A phenylalanine on a loop near the end of the chain marks the binding site on this MoaD/ThiS family protein from the TACK group of archaea. The site also takes in hydrophobic strand residues and a helix bearing arginines. The binder is a nanobody.

Target: MLVNIKFVGRTRELSGTGELQLHIPGAAKVTLRDVISALRERGVRVDAEEPGVLVLVNGRNASFIKGLDTEVDDKSEVVIAYFSGGG

Starting nanobody: QVQLQESGGGLVQAGGSLRLSCAASGQTSSIEVVGWFRQAPGKEREFVALIDSRVGSPYYADSVQGRFTISRDNAETTVYLQMNSLKPEDTAVYYCAAEAVDPDDGSYYPVYWGQGTQVTVSS

Folding the sequences together gives this model.
């Protein structure tokens, strides 16, 4: 399964690019945990639970779905952004 | 440095429209990403929309997709959030935030936040 991931703003420093395609072998559905693990194998370290980190799955913040257990498929758009502070 | 000021909030009936503005001042040419967030009483601040100057397509929260439009003026100093078909659950304080880069070395400054503007949607 191919998952397309977009990196917004400073998060492009994590990946070195604005967009990555990940090949995740196996079933038609995976979790955000699987996506983050696959990113780590590519040397891209995303801490989805770090304050200020936004991981959007189809425009929804994954923390408001199931967090790392949020389902991802090959039709999903995953966007990673960073907006910390606001105090 | 960059300063952000939201405006355009107010009271509106359900089904109505409002247009929010996020006016940037200071070193505005360094702004790369602008986002809108909202926070209702007792809730966590949530993402609404963002625009990234290096990517042409804006990005929206699922809850506002098709109803809200983020845009930027030609001078790139003001970002708008057009809010249509408003619902009571859209009631919140709306904040804009900006991520800017140092033009000399490409490093990112800390995120800048506005003070917020209240939007109240009555049923």
């Amino acid at each position: 399964m191919l998952v397309n991931i977009k990196f917004v703003g400073r998060t492009r420093e994590l990946s070195g690019t604005g967009e990555l395609q990940l090949h995740i072998p196996g079933a038609a559905k995976v979790t955000l945990r699987d996506v983050i693990s696959a990113l780590r194998e590519r040397g891209v370290r995303v801490d989805a639970e770090e304050p200020g980190v936004l991981v959007l799955v189809n425009g929804r913040n994954a923390s408001f779905i199931k967090g790392l257990d949020t389902e991802v498929d090959d039709k999903s758009e995953v966007v990673i952004a960073y907006f910390s502070g606001g105090g | 440095q960059v300063q952000l000021q939201e405006s355009g909030g107010g009271l509106v009936q359900a089904g109505g429209s409002l247009r929010l503005s996020c006016a940037a001042s200071g070193q505005t040419s360094s702004i790369e990403v602008v986002g809108w967030f909202r926070q209702a009483p007792g809730k966590e601040r949530e993402f609404v929309a963002l625009i990234d100057s290096r990517v042409g397509s804006p990005y929206y929260a699922d809850s506002v997709q098709g109803r809200f439009t983020i845009s930027r003026d030609n001078a790139e100093t003001t970002v708008y959030l057009q809010m249509n078909s408003l619902k009571p659950e859209d009631t919140a304080v709306y904040y804009c935030a900006a991520e800017a880069v140092d033009p000399d070395d490409g490093s990112y400054y800390p995120v800048y936040w506005g003070q917020g503007t209240q939007v109240t949607v009555s049923s």

All structures here are predicted, and the effect of each substitution is inferred from a model's assessment of the interface, not from measurement. Numbering is sequential along each chain and follows no antibody scheme.

At the start, binder V33, F37, A97, V111 and W113 surround that phenylalanine, target F83. Binder E99 forms a salt bridge with target R10, while binder E32 and D52 pair with target R12. Substitutions always refer to the binder. Each trial is compared with the running best, and its substitutions are kept only where stated.

## Trial 1: E32Q and Y109N

With E32Q and Y109N, the nanobody is predicted to bind worse. Neutral Q32 gives up the salt bridge to target R12 and finds no steady partner, and binder D52 loses its bridge too. N109 keeps its main-chain hydrogen bond to target R10. The lost charge pairing may matter, but neither substitution is isolated.

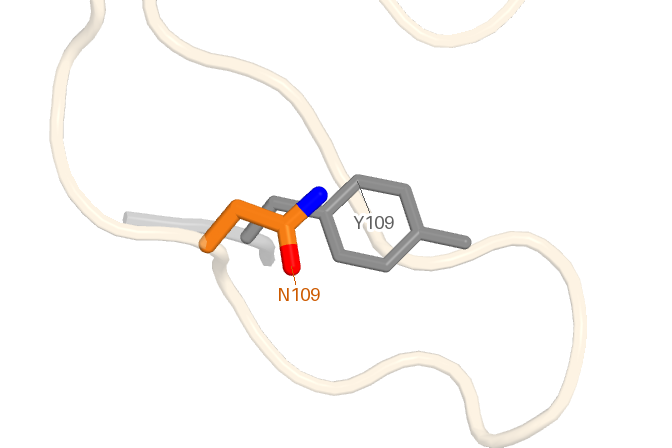
Y109N, with the old side chain gray and the new one orange; target residues, blue in these close-ups, are too distant to appear. Here and below, any dashes link polar atoms that lie close in one sampled model; the text goes by what most predictions agree on, which may be fewer bonds.

## Trial 2: R54H and Y108F

R54H with Y108F lowers predicted affinity. H54 still rests against target R12, without arginine's like charge. F108 lacks the hydroxyl that could hydrogen-bond to the backbone of target G9, and it leaves G9 and E13, touching only R10. These losses may outweigh any relief from repulsion.

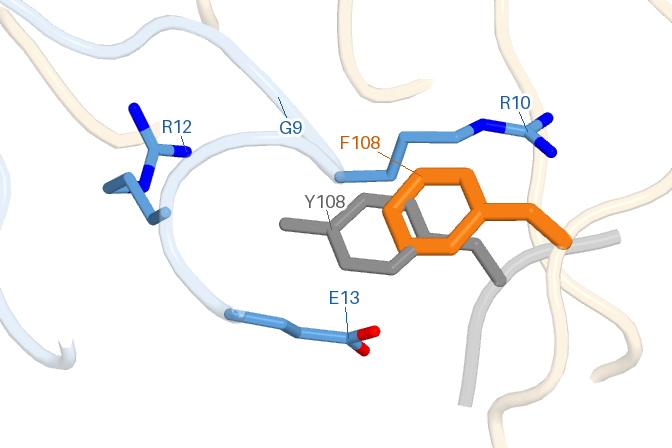
Y108F with target G9, R10, R12 and E13.

## Trial 3: G35K, Y108V and P110W

Combining G35K, Y108V and P110W makes predicted binding far weaker, and the model finds no reliable complex. G35 only grazes target F83, as P110 does target R10, so large replacements may crowd the interface. Valine also lacks the reach of Y108.

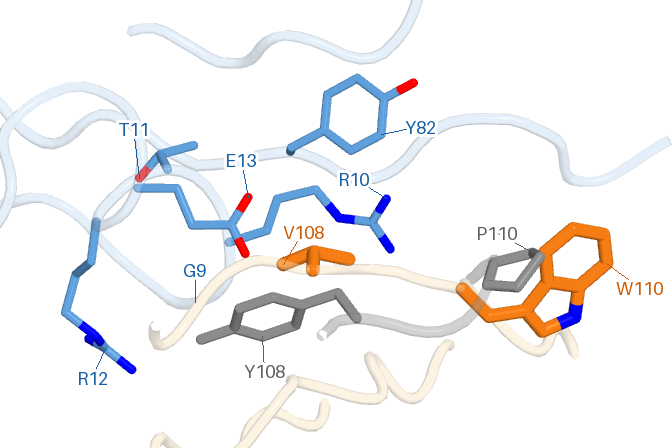
Y108V and P110W overlaid on the earlier pose, with target G9 through E13 and Y82.

## Trial 4: V33A, E99D and V111S

V33A, E99D and V111S together are expected to enhance affinity, and this design becomes the running best. A33 draws back from target V8 and F83. The shorter D99 keeps both the salt bridge and the hydrogen bond to target R10. S111 stays against target F83 and adds a hydrogen bond to the backbone of S84, which valine's side chain cannot make. That bond is a plausible gain, though the credit cannot be divided.

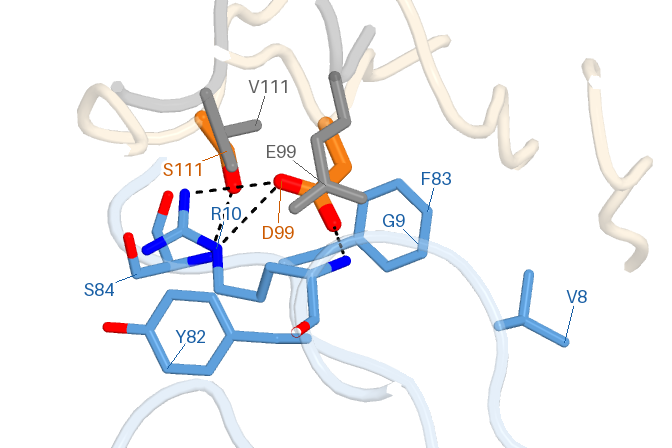
E99D and V111S with target V8, G9, R10, Y82, F83 and S84.

## Trial 5: A33L

A33L is predicted to bind worse. Leucine packs on target V8, G9 and F83, which alanine only brushes, but binder D99 loses its packing and hydrogen bond with target R10, and binder E32 leaves target G9. Despite new hydrogen bonds elsewhere, the added bulk seems to unsettle its neighbors.

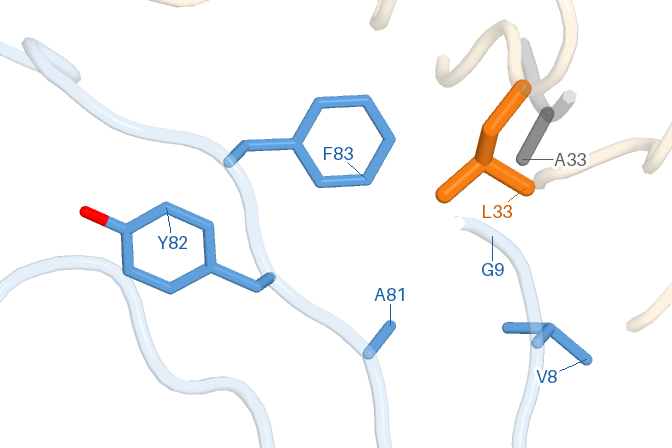
A33L with target V8, G9, A81, Y82 and F83.

## Trial 6: R54I, D99E and S111V

Predicted affinity is much lower with R54I, D99E and S111V. I54 packs on target R12 and E99 still pairs with target R10, but V111 gives up the hydrogen bond to target S84. The result fits a preference for D99 and S111, although the change at 54 may contribute.

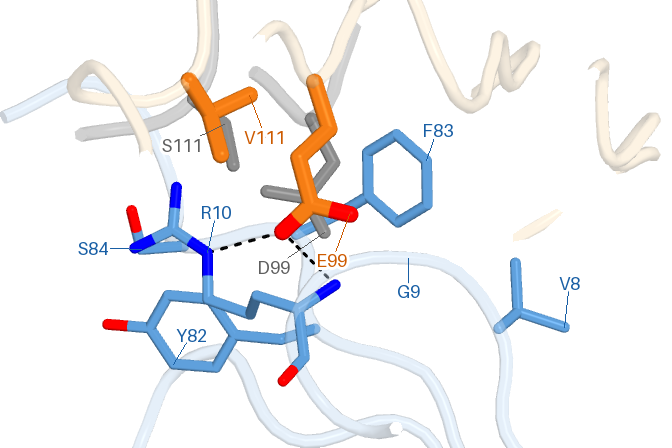
D99E and S111V with target V8, G9, R10, Y82, F83 and S84.

## Trial 7: P110H

P110H gives stronger predicted binding and joins the running best. Proline grazes target S84 and histidine merely grazes R10, so the benefit is probably indirect. Binder Y109 now packs on target R10 and hydrogen-bonds to E13, while binder D99 trades its packing and hydrogen bond with R10 for contact with F83, keeping the salt bridge. Removing proline's constraint may let CDR3 settle differently.

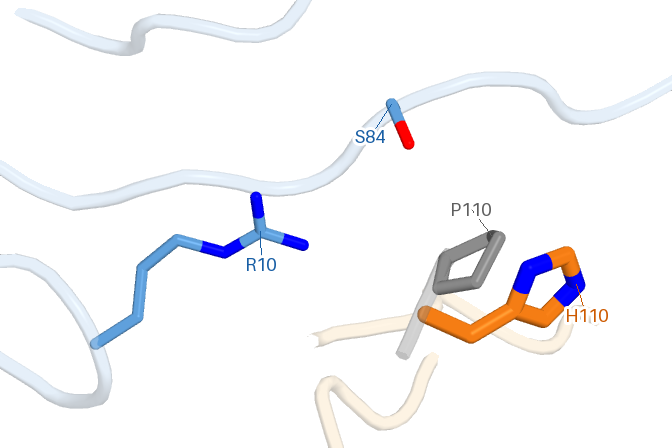
P110H with target R10 and S84.

## Trial 8: L50Y and A98Y

L50Y and A98Y are expected to reduce affinity sharply, leaving no dependable binding mode. L50 packs on target V8, and A98 sits at the edge of target F83. One or both positions may lack room for an aromatic ring.

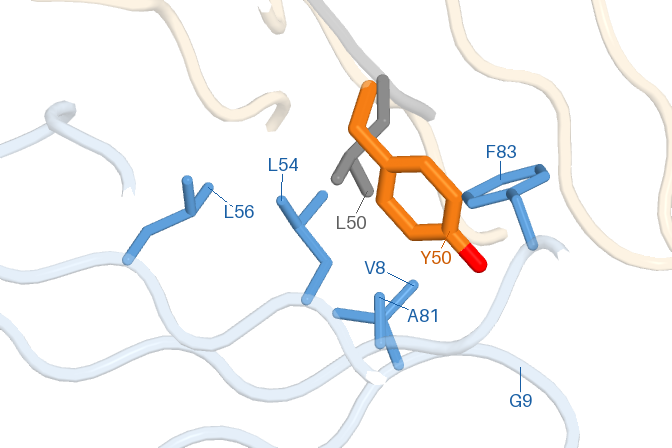
L50Y overlaid on the earlier pose, with target V8, G9, L54, L56, A81 and F83.

## Trial 9: R54N

With R54N alone, predicted binding is weaker. Asparagine removes a positive charge beside target R12 and makes only slight contact with it. Less repulsion would ordinarily help, so the contacts do not explain this result.

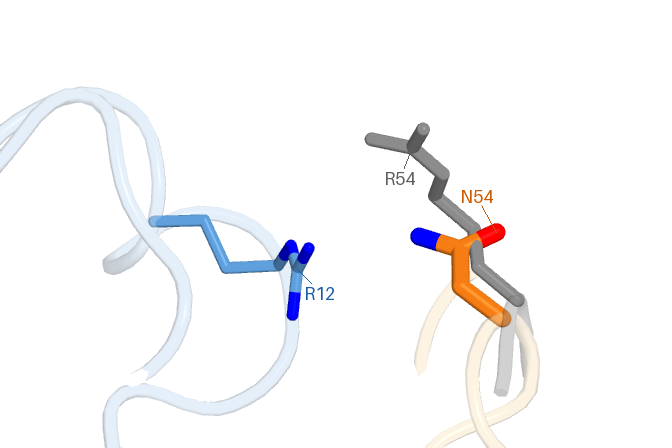
R54N with target R12.

## Trial 10: D52W, A98F and D99S

The variant carrying D52W, A98F and D99S is predicted to bind far worse and cannot be placed with confidence. It removes the carboxylates that pair with target R12 and R10, and again puts a ring beside target F83. Lost charge, crowding or both could be responsible.

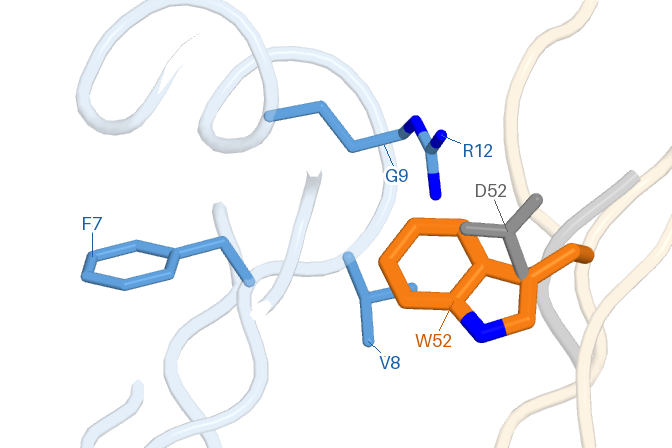
D52W overlaid on the earlier pose, with target F7, V8, G9 and R12.

## Trial 11: L50P, Y59F and S111N

L50P, Y59F and S111N greatly lower predicted affinity, and no convincing complex emerges. In the running best, L50 lies on target V8, Y59 covers target K6, V8 and V79, and S111 hydrogen-bonds to target S84. Proline may distort the binder's strand, though the lost hydroxyls at 59 and 111 could also matter.

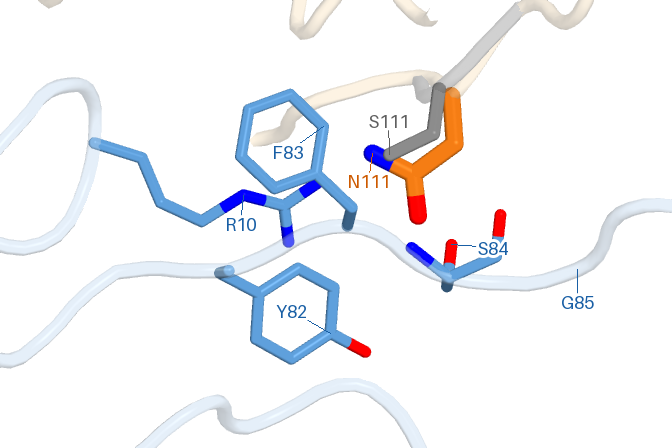
S111N overlaid on the earlier pose, with target R10 and Y82 through G85.

## Trial 12: S53A

S53A leaves predicted affinity about the same. Neither serine nor alanine holds a steady contact with the target, so the hydroxyl appears dispensable.

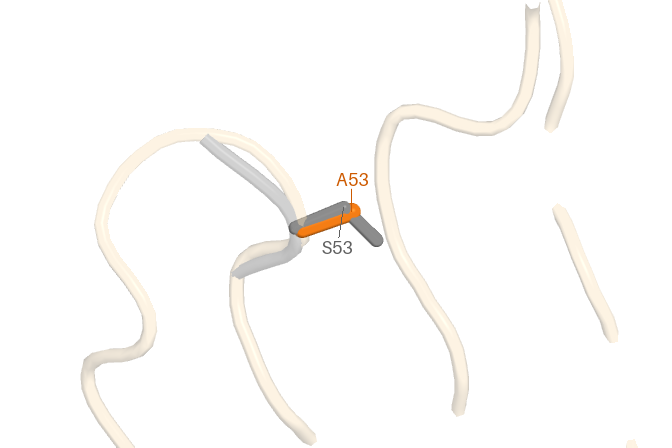
S53A, with no target residue close enough to draw.

## Trial 13: E32L and R54N

The pair E32L and R54N is predicted to bind better and becomes the running best. E32, which no longer bridges to target R12, touches only G9; leucine extends across target G9, R10 and E13. N54 again just brushes R12, and binder Y109 exchanges its hydrogen bond with target E13 for packing on L14.

Since R54N alone lowers predicted affinity on the same background, the gain points to L32. Leucine probably suits the nonpolar stems of the helix's charged side chains, and it removes an acid near target E13.

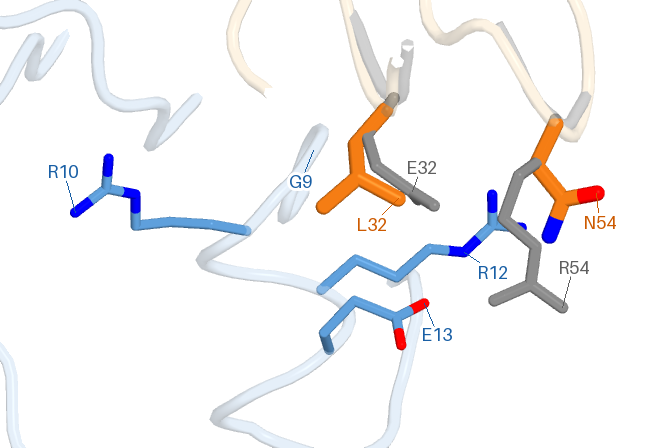
E32L and R54N with target G9, R10, R12 and E13.

## Trial 14: A97G, D99W and Y109W

Predicted binding is far weaker with A97G, D99W and Y109W, and the model settles on no trustworthy arrangement. Glycine removes the methyl group that meets target F83, W99 cannot form the salt bridge to target R10, and W109 enlarges a ring already resting on R10, E13 and L14. Any of these could contribute.

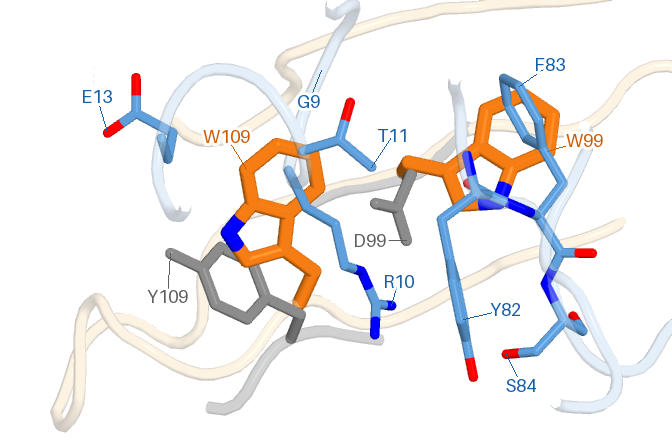
Y109W and D99W overlaid on the earlier pose, with target G9, R10, T11, E13 and Y82 through S84.

## Trial 15: G35K and D99N

G35K with D99N is expected to reduce affinity greatly, again without a credible complex. Asparagine keeps aspartate's shape but not the charge that pairs with target R10. Lysine brings bulk and positive charge beside target F83, as in trial 3, so the loss cannot be assigned to D99N alone.

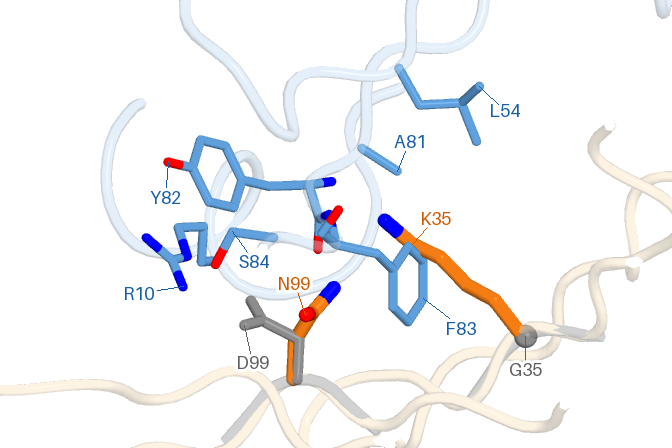
D99N and G35K overlaid on the earlier pose, with target R10, L54 and A81 through S84.

## Trial 16: S57P and S107R

S57P and S107R make little difference to predicted affinity. Neither position engages the target steadily before or after, which probably explains why such different side chains are tolerated.

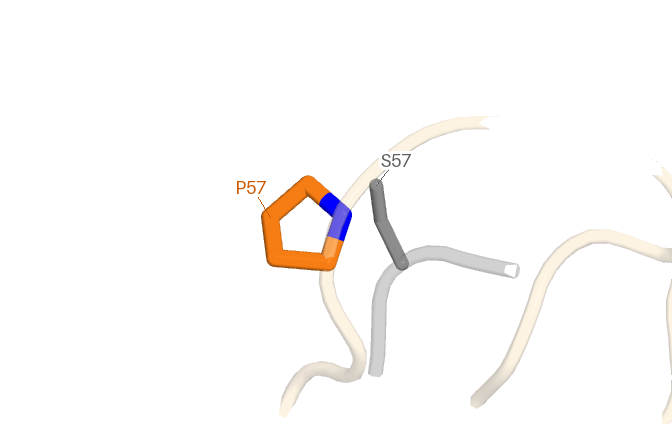
S57P, with no target residue in range.

## Trial 17: A98P

For A98P, predicted affinity is lower. Proline only skims target F83 and S84, but binder A97 loses its packing on F83, R45 on G86 and Y109 on R10. Binder A33 and Y108 gain contacts, apparently without compensating. The rigid residue may shift the base of CDR3.

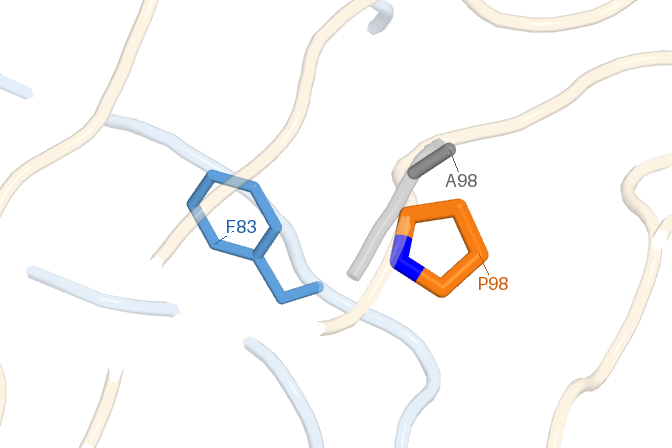
A98P with target F83.

## Trial 18: S57P

S57P on its own is predicted to bind about as well as the running best. Position 57 remains without a steady target contact. Read with trial 16, this suggests that S107R is also close to neutral.

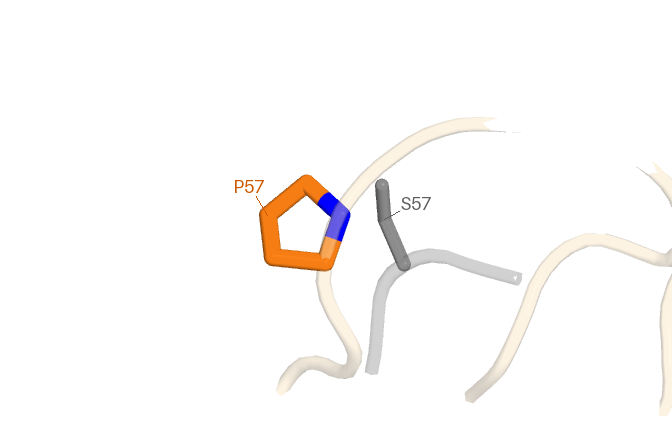
S57P, with no target residue near enough to show.

## What the predictions favor

The best design overall comes from trial 13 and carries E32L, V33A, R54N, E99D, P110H and V111S. It is predicted to bind far better than the start, with a confidently modelled interface.

Final nanobody: QVQLQESGGGLVQAGGSLRLSCAASGQTSSILAVGWFRQAPGKEREFVALIDSNVGSPYYADSVQGRFTISRDNAETTVYLQMNSLKPEDTAVYYCAADAVDPDDGSYYHSYWGQGTQVTVSS

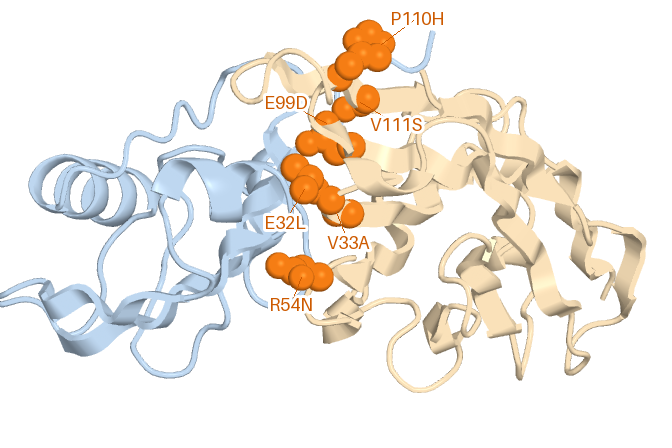
The final complex, with the target pale blue, the binder pale orange and the side chains that differ from the start as orange spheres.

Around target F83, the predictions favor binder F37 and W113 accompanied by small residues: alanine at 33, 97 and 98, glycine at 35, and serine at 111 to hydrogen-bond with target S84. Binder F47, L50 and Y59 supply hydrophobic cover for the target's strands, while binder R45 and D62 hydrogen-bond to the backbone of its loops.

At the helix, they favor aspartates at binder 52 and 99 to pair with target R12 and R10, leucine at 32 and tyrosine at 109 for packing, and histidine over proline at 110. Binder positions 53, 57 and 107 appear to offer little.

The changes to avoid are leucine at 33, proline at 98 and R54N by itself. Bulk at 35 or 98, replacement of L50 and loss of either aspartate also accompany much weaker predicted binding, although these appear only alongside other substitutions.